# Tuning a minibinder against a YcnI-like protein

The target is a YcnI-like domain-containing protein. The site spans several strands and neighbouring loops, where charged side chains lie beside a patch of proline, valine and isoleucine.

Target sequence: MNKYLLSAGAFFIGTSAAFAHITLETQEAPVGSTYKAVLRVPHGCEGKATTAVRVQIPEGAISVKPMPKPGWTLQTKKGRYEKSYQLYGEAVTSGVKEVDWSGGSLPDEFYDEFVFRGTLAADLPAGETLYFPVVQECEGAAERWIEIPAAGQDEDALENPAPGLKLLPKK

Starting binder, 77 residues: MDIYEIFDELDTLPPEEREIRIRELRDEFRRAIERIVRDPEDRRRAFRLLERAFGPDGWLYYVDFYRLVQLLEAAQQ

Backbone model:
């Protein structure tokens, strides 16, 4: 028996599924900063191609502008914020609350990114996590990245965690 | 209560019907909180989650709704 086979087998079997989740590339940022959100999409749904990526913008992420993506239709849902925010001396009370890239095809075997920029309000609570829930649509299937850990629950135990951004103190 | 079945239903509805259904869900969950949640602190958290999850203009924020469903499930045990 080849001893290299056992080592290779153990290595492949122990490979984490960490690349299966939709995540943010940069997972921490200071409150009050401009933030570039890069959603990483490593897989389709049940082996099928991704045809839509829809992200909800949490309260306190303001002045959001999504990046158009060739081959995809970009739409937004705008609405009122719960709070009035101050940005550069102006009151900001509404904006983008949902971003929808649809009508494309990202095969399961390929990786791609979906990008938007915004501002993290200065009065967001540093030390907490801001979540950007994502619905990933495929042909005849969907994945909903909406879960958050309960108190004391290991985040790594969640099957479909929402992409999270740890809020750092203002610089 | 299966949160993913709720999302599947909402995803199939035209926008105007989806908005109506979200308003119905808000009322259903408000009544569920009143019926199920006995602990005063948990009740306050549940109503805060309801308010945050069901925002203006037919908005449903999935993370706060997920938290609300978890709280209700725990309270029924």
């Amino acid at each position: 028996m080849n001893k290299y086979l056992l080592s290779a087998g153990a290595f492949f079997i122990g490979t984490s599924a960490a690349f299966a989740h939709i995540t943010l590339e940069t997972q921490e940022a200071p409150v009050g900063s401009t933030y570039k959100a890069v959603l990483r999409v490593p897989h389709g749904c049940e082996g099928k191609a991704t045809t839509a990526v829809r992200v909800q913008i949490p309260e306190g992420a303001i002045s959001v502008k999504p990046m158009p993506k060739p081959g995809w239709t970009l739409q937004t849902k705008k609405g009122r914020y719960e709070k009035s925010y101050q940005l550069y001396g102006e009151a900001v009370t509404s904006g983008v609350k949902e971003v929808d890239w649809s009508g494309g095809s990202l095969p399961d075997e390929f990786y791609d990114e979906f990008v938007f920029r915004g501002t993290l309000a200065a009065d967001l609570p540093a030390g907490e996590t801001l979540y950007f829930p994502v619905v990933q649509e495929c042909e005849g299937a969907a994945e909903r990245w909406i879960e958050i850990p309960a108190a004391g629950q290991d985040e790594d135990a969640l099957e479909n965690p929402a992409p999270g951004l740890k809020l750092l103190p203002k610089k | 209560m299966d949160i993913y079945e709720i999302f599947d239903e909402l995803d199939t509805l035209p926008p105007e019907e989806r908005e109506i259904r979200i308003r119905e869900l808000r009322d259903e969950f408000r009544r569920a909180i009143e019926r199920i949640v006995r602990d005063p602190e948990d009740r306050r958290r549940a109503f805060r989650l309801l308010e945050r999850a069901f925002g203006p203009d037919g908005w449903l924020y999935y993370v706060d709704f997920y938290r609300l469903v978890q709280l209700l499930e725990a309270a029924q045990q």

Structures and outcomes here are all computed, so every verdict comes from a prediction and none from an assay.

The starting binder uses three segments. Helix 1 brings Y4, F7, D8 and D11 around target R144. A loop carrying W59, L60 and Y61 lies across target Q56. Helix 4 sets Y62, V63, Y66 and R67 against the patch formed by target P133, V135, I146 and I148. Swaps always refer to the binder, and each mutant is compared with the parent sequence, the best design so far.

## 1. W59F/V63A

W59F/V63A brings a loss in predicted affinity. In the binder's loop, W59 spreads over target Q56, K77, K97 and E98, whereas phenylalanine reaches only K77. On helix 4, alanine keeps target I148 but gives up Y131 and P133. The smaller ring is a plausible culprit, though the swaps are not separated. The parent sequence stays.

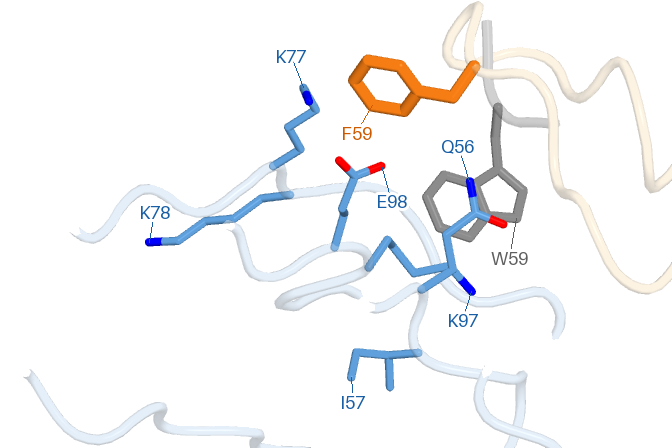
W59F beside target Q56, K77, K97 and E98, with the old side chain gray, the new one orange and target residues blue. The close-ups each come from a single predicted structure, whose polar contacts are dashed; the description keeps to bonds found in a majority of the models.

## 2. D8F/Y66A

Adding D8F/Y66A should make binding much weaker. Phenylalanine cannot replace the salt bridge from D8 to target R144 and finds no lasting partner. Alanine at 66 still meets target I148 but falls short of E147. Helices 1 and 4 each lose a hold, and neither swap is kept.

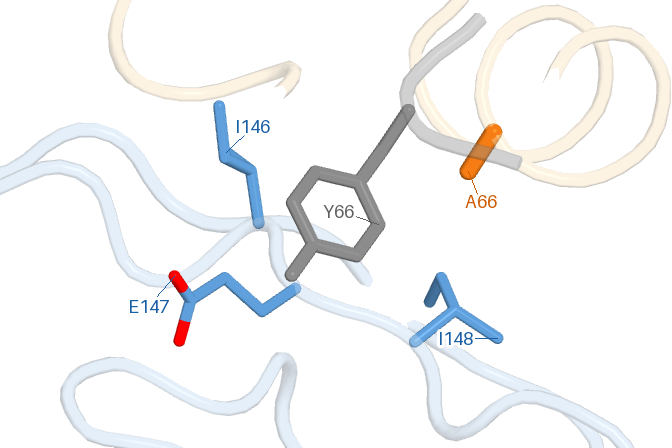
Y66A beside target I146, E147 and I148.

## 3. I3P/E5A/V63A/R67Q

I3P/E5A/V63A/R67Q greatly worsens predicted binding. The model cannot place this mutant reliably, so there are no new contacts to read. Before the swaps, I3 grazes target I146, E5 has no regular partner, and V63 and R67 both touch target I148. Proline could disturb the start of helix 1, but that is conjecture. The parent sequence stands.

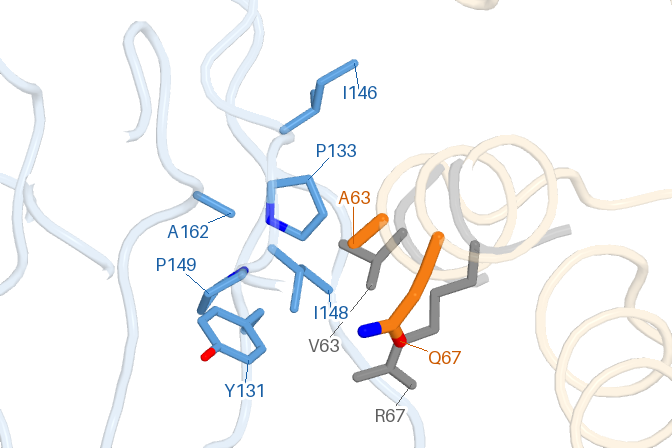
V63A/R67Q near target Y131, P133, I146 and I148.

## 4. F7L/Q76A

With F7L/Q76A, predicted binding moves upward. Leucine on helix 1 still rests against target R144 but drops the phenylalanine's contact with I146. Position 76, near the end of helix 4, is clear of the target either way. The contacts do not explain the gain, though both new residues are good helix formers. This becomes the parent sequence.

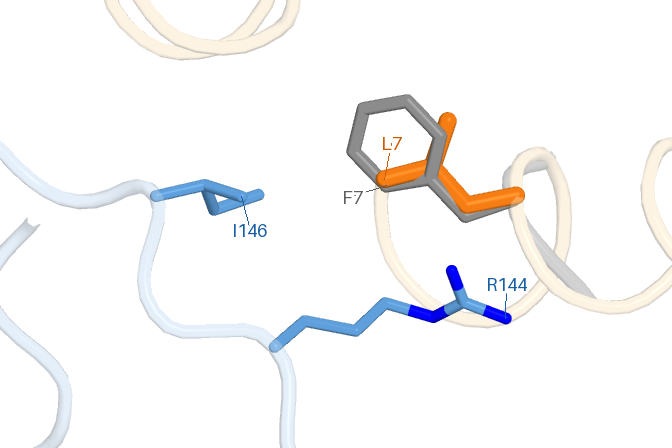
F7L beside target R144 and I146.

## 5. I3G/Y4F/D8K/R52V

I3G/Y4F/D8K/R52V is predicted to be a much weaker binder, and its pose shifts. Lysine at 8 ends the salt bridge to target R144, offering a positive charge where a negative one sat. F4 retains only a contact with target E147, without the hydrogen bond. G3 and V52 lose light touches on target I146 and E82. Helix 1 largely lets go of the arginine, and the mutant is dropped.

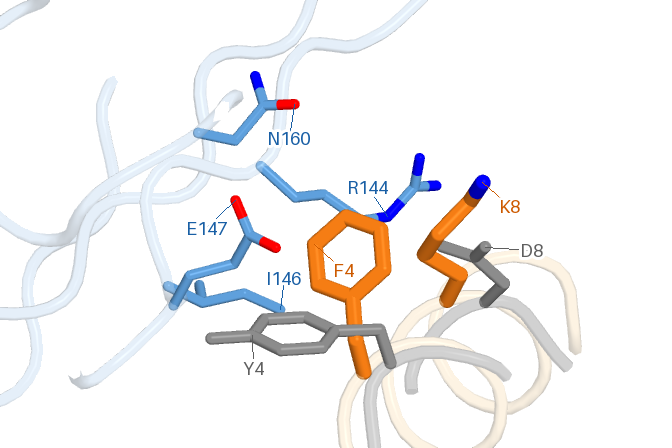
Y4F/D8K near target R144, I146 and E147, with the old binder laid onto the new pose.

## 6. V63A/R67Q

V63A/R67Q gives a gain in predicted affinity. A63 gives up target Y131, P133 and I146 while keeping I148, and Q67 lies against I148 as the arginine did. Binder I3 now settles onto target I146. Perhaps a smaller residue at 63 lets the helices seat more comfortably. Both swaps were in mutant 3, which points to I3P or E5A as the trouble there, although the background now differs. The pair is carried forward.

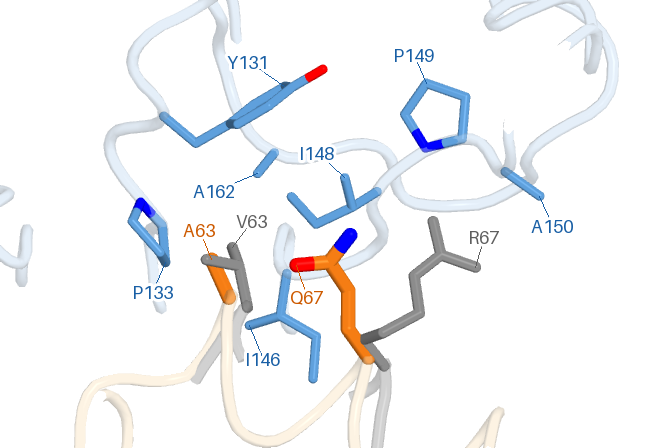
V63A/R67Q beside target Y131, P133, I146 and I148.

## 7. I3Y/D8Q

Introducing I3Y/D8Q should weaken binding considerably. Tyrosine at 3 keeps target I146 and adds a hydrogen bond to E147, while binder Y4 loses I146. Neutral glutamine at 8 only brushes target R144. This is another large loss that includes removal of the D8 charge, suggesting that a merely polar side chain is no substitute. The parent sequence is retained.

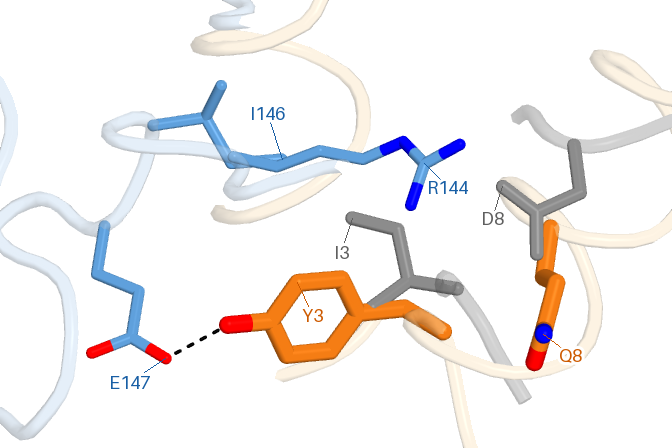
I3Y/D8Q beside target R144, I146 and E147.

## 8. Y4W/R52M

Y4W/R52M is expected to make binding far worse. Tryptophan covers target R144, I146 and E147 but lacks the tyrosine's hydrogen bond. On helix 3, methionine leans on target E82, which the arginine only grazed, but cannot complement its charge. Binder I3 loses target I146, and D11 its bridge to target R54, so the bulkier ring may crowd helix 1. Neither swap survives.

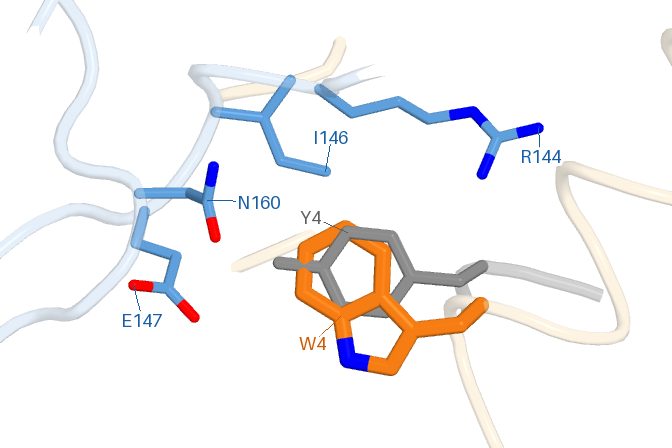
Y4W beside target R144, I146 and E147.

## 9. I3V/Y4T/L7V/R52Q

For I3V/Y4T/L7V/R52Q, predicted binding heads sharply downward. V3 hardly reaches target I146, and T4 trades the tyrosine's contacts for a faint one with target R144. V7 still meets that arginine, and Q52 remains marginal at target E82. Three beta-branched residues, which suit helices poorly, now sit close together and may destabilize helix 1. The parent sequence holds.

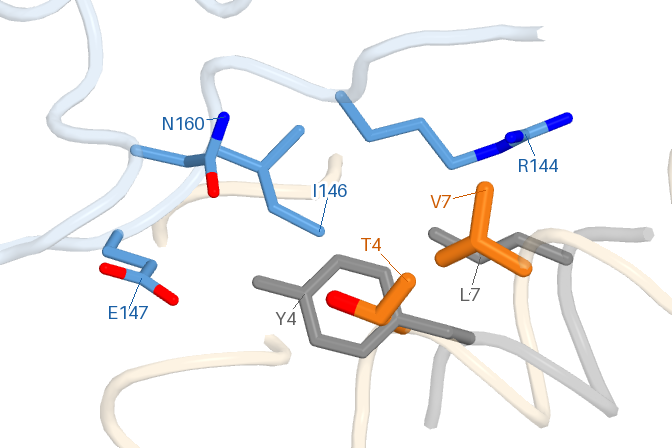
Y4T/L7V beside target R144, I146 and E147.

## 10. L60Q/A63M

L60Q/A63M is a far weaker binder in the model. Methionine at 63 touches target R54, Q56, E98, P133, V134 and V135, but in a shifted pose. The backbone hydrogen bond at loop position 60 moves from target Q56 to K77, and helix 1 loses contacts with target R54, R144 and I146. The long side chain seems to win its contacts at the expense of the overall fit, though L60Q may contribute. Both are discarded.

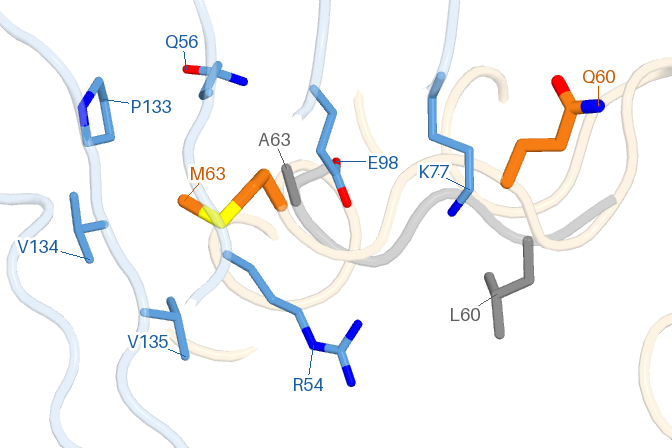
A63M/L60Q near target R54, Q56, K77, E98, P133 and V135, with the old binder laid onto the new pose.

## 11. I3M/Y61D

I3M/Y61D leaves predicted affinity about level. In the loop, Y61 lies on target Q56, P58 and P133 and hydrogen-bonds to the backbone of Y131; aspartate only skims Q56. M3 also loosens its contact with target I146. Meanwhile binder R52 forms a salt bridge with target E82, and binder Y62 a hydrogen bond with target R54, which may compensate. The ring at 61 looks dispensable, but without a gain the parent sequence stays.

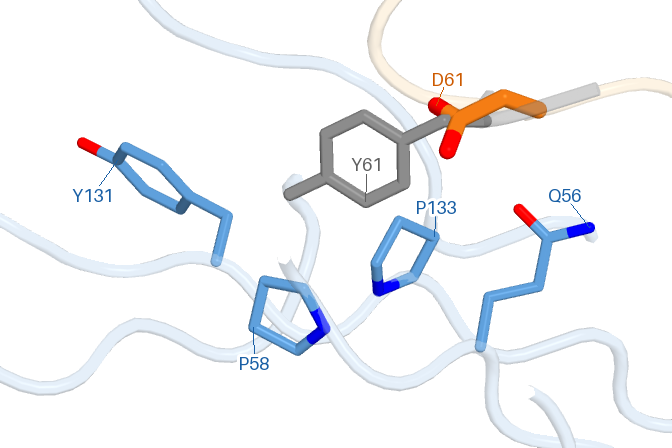
Y61D beside target Q56, P58, Y131 and P133.

## 12. Y61N/Y66M

With Y61N/Y66M added, binding should be weaker. Asparagine makes only a glancing contact with target Q56. Methionine at 66 keeps target I146 and E147 but loses I148, and the pose shifts. Since mutant 11 tolerates losing the ring at 61, Y66M is the likelier cause. The mutant is set aside.

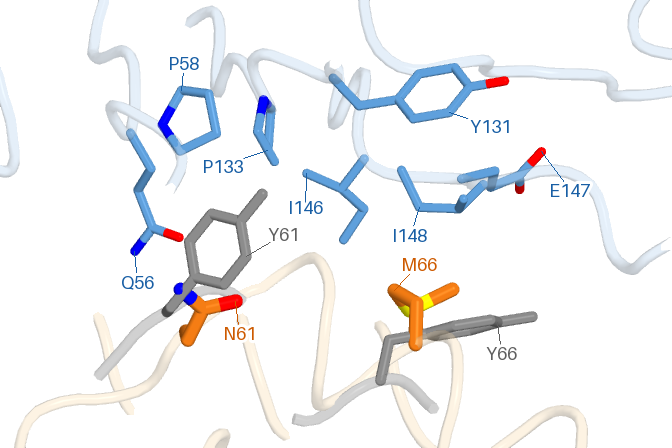
Y66M/Y61N near target Q56, P133, I146, E147 and I148.

## 13. D11N/Y66F

D11N/Y66F worsens predicted binding. On helix 1, D11 bridges to target R54 and R144, whereas asparagine, similar in shape but uncharged, only grazes target E137 and R144. F66 holds target E147 and I148 but loses I146. Either the charge or the hydroxyl could matter, and the parent sequence keeps both.

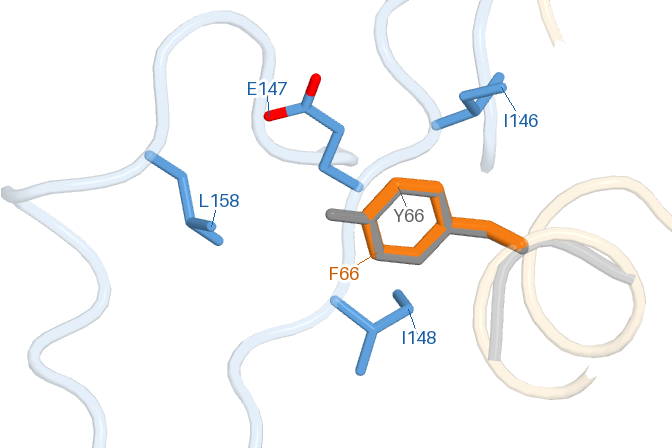
Y66F beside target I146, E147, I148 and L158.

## 14. D11Q/L60N/Y61W/Y66L

D11Q/L60N/Y61W/Y66L sends predicted binding steeply down. No trustworthy pose emerges. The swaps remove the charge facing target R54 and R144, alter the loop over target Q56 and take the ring off target I146 and I148. With all three segments changed, blame cannot be assigned, and nothing is carried forward.

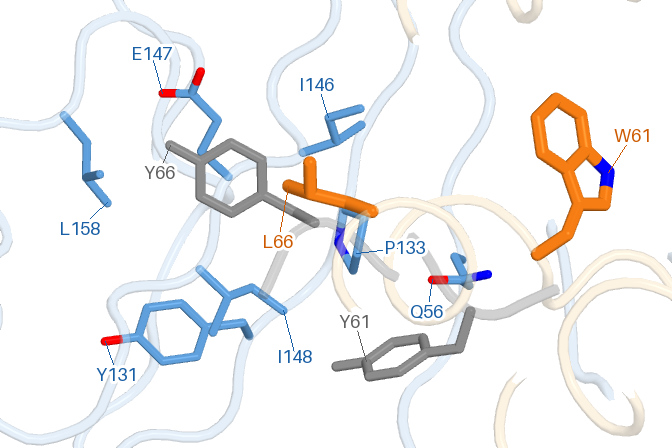
Y61W/Y66L near target Q56, P133, I146 and I148.

## 15. Y4K/G55Q/Y61N/D64A

Y4K/G55Q/Y61N/D64A is predicted to be a stronger binder. This is surprising, because lysine at 4 gives up the tyrosine's contacts and puts a positive charge near target R144. N61 only brushes target Q56, and positions 55 and 64 have no steady partner before or after. Binder D11 loses target R54, but salt bridges appear from binder R52 to target E82 and from binder D57 to target K77. These may outweigh the losses, although no single swap can take the credit. This is the new parent sequence.

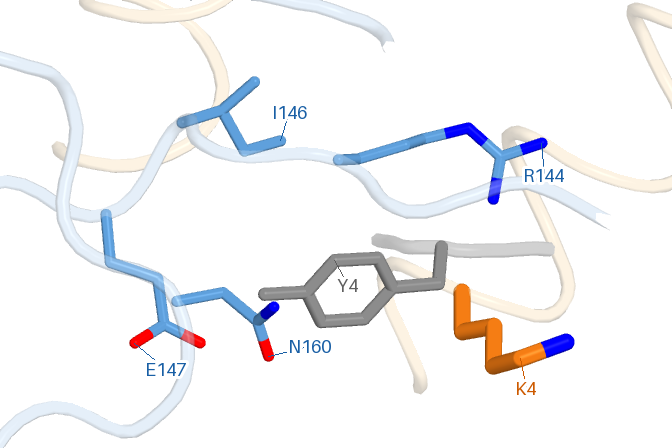
Y4K beside target R144, I146 and E147.

## 16. D57E/L60Y/Y62N/Q70L

D57E/L60Y/Y62N/Q70L causes a large loss in predicted affinity. The model finds no dependable placement. In the parent sequence, Y62 hydrogen-bonds to target R54 and Q56 and covers P133, V135 and I146, a surface that asparagine is probably too small and polar to fill. However, the other swaps change residues touching target K77, Q56 and, faintly, Q153, so Y62N is only a suspect. The mutant is dropped.

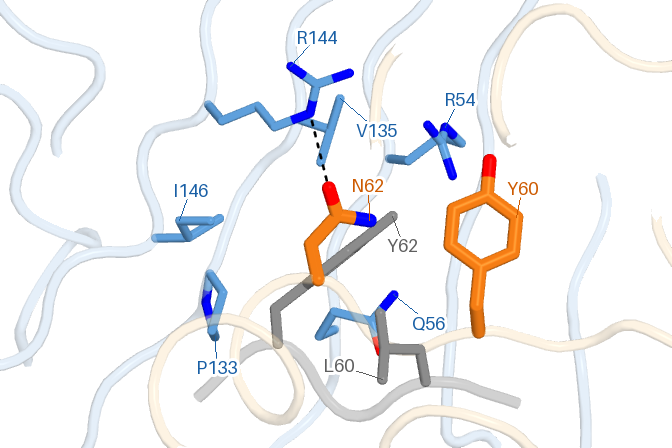
Y62N/L60Y near target R54, Q56, P133, V135 and I146.

## 17. D11G/D57E

Adding D11G/D57E should loosen binding. Glycine removes a salt bridge to target R144 and may make helix 1 less stable. Glutamate in the loop keeps the charge but loses target K77, merely grazing G79 and R80, so length seems to matter too. Binder W59 and Y62 also lose their hydrogen bonds to target E98 and R54, respectively. The parent sequence is unchanged.

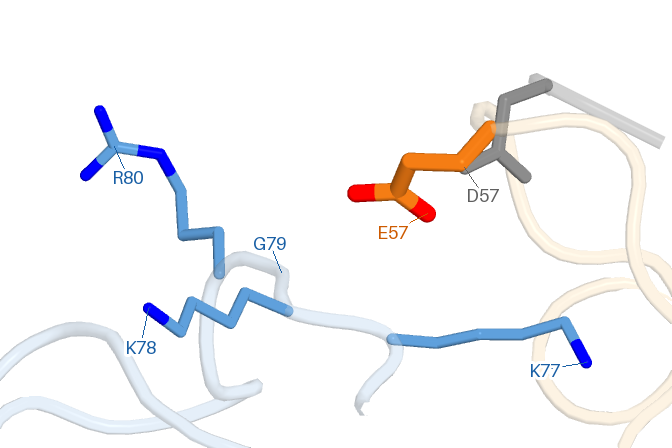
D57E beside target K77, G79 and R80.

## What the target wants

The best design is mutant 15, carrying Y4K/F7L/G55Q/Y61N/V63A/D64A/R67Q/Q76A. Its modelled interface is confident, and it is predicted to bind far better than the start.

Final binder: MDIKEILDELDTLPPEEREIRIRELRDEFRRAIERIVRDPEDRRRAFRLLERAFQPDGWLNYAAFYQLVQLLEAAAQ

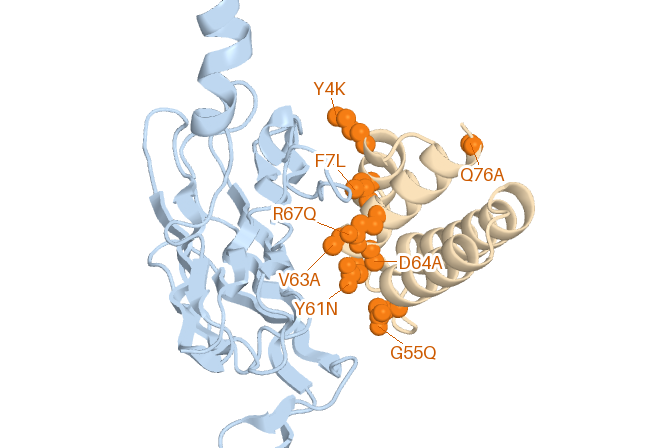
The whole final complex, with the target pale blue, the binder pale orange and side chains that differ from the start as orange spheres.

The predictions favor aspartates at binder positions 8 and 11 facing target R144, with leucine at 7 alongside. Two more charge pairs join binder R52 to target E82 and binder D57 to target K77. They also favor large aromatics: W59 over target Q56, K77 and K97, Y62 on target P133, V135 and I146, and Y66 against target E147 and I148. The backbones of binder residues 60 and 62 hydrogen-bond to target Q56. Alanine at 63 with glutamine at 67 suits target I148, while positions 4 and 61 can do without rings.

Because every mutant combines swaps, these preferences are inferred. They argue against neutralizing the aspartates, lengthening D57, replacing R52 or the aromatics at 59, 62 and 66, putting a long side chain at 63, or loading helix 1 with poor helix formers.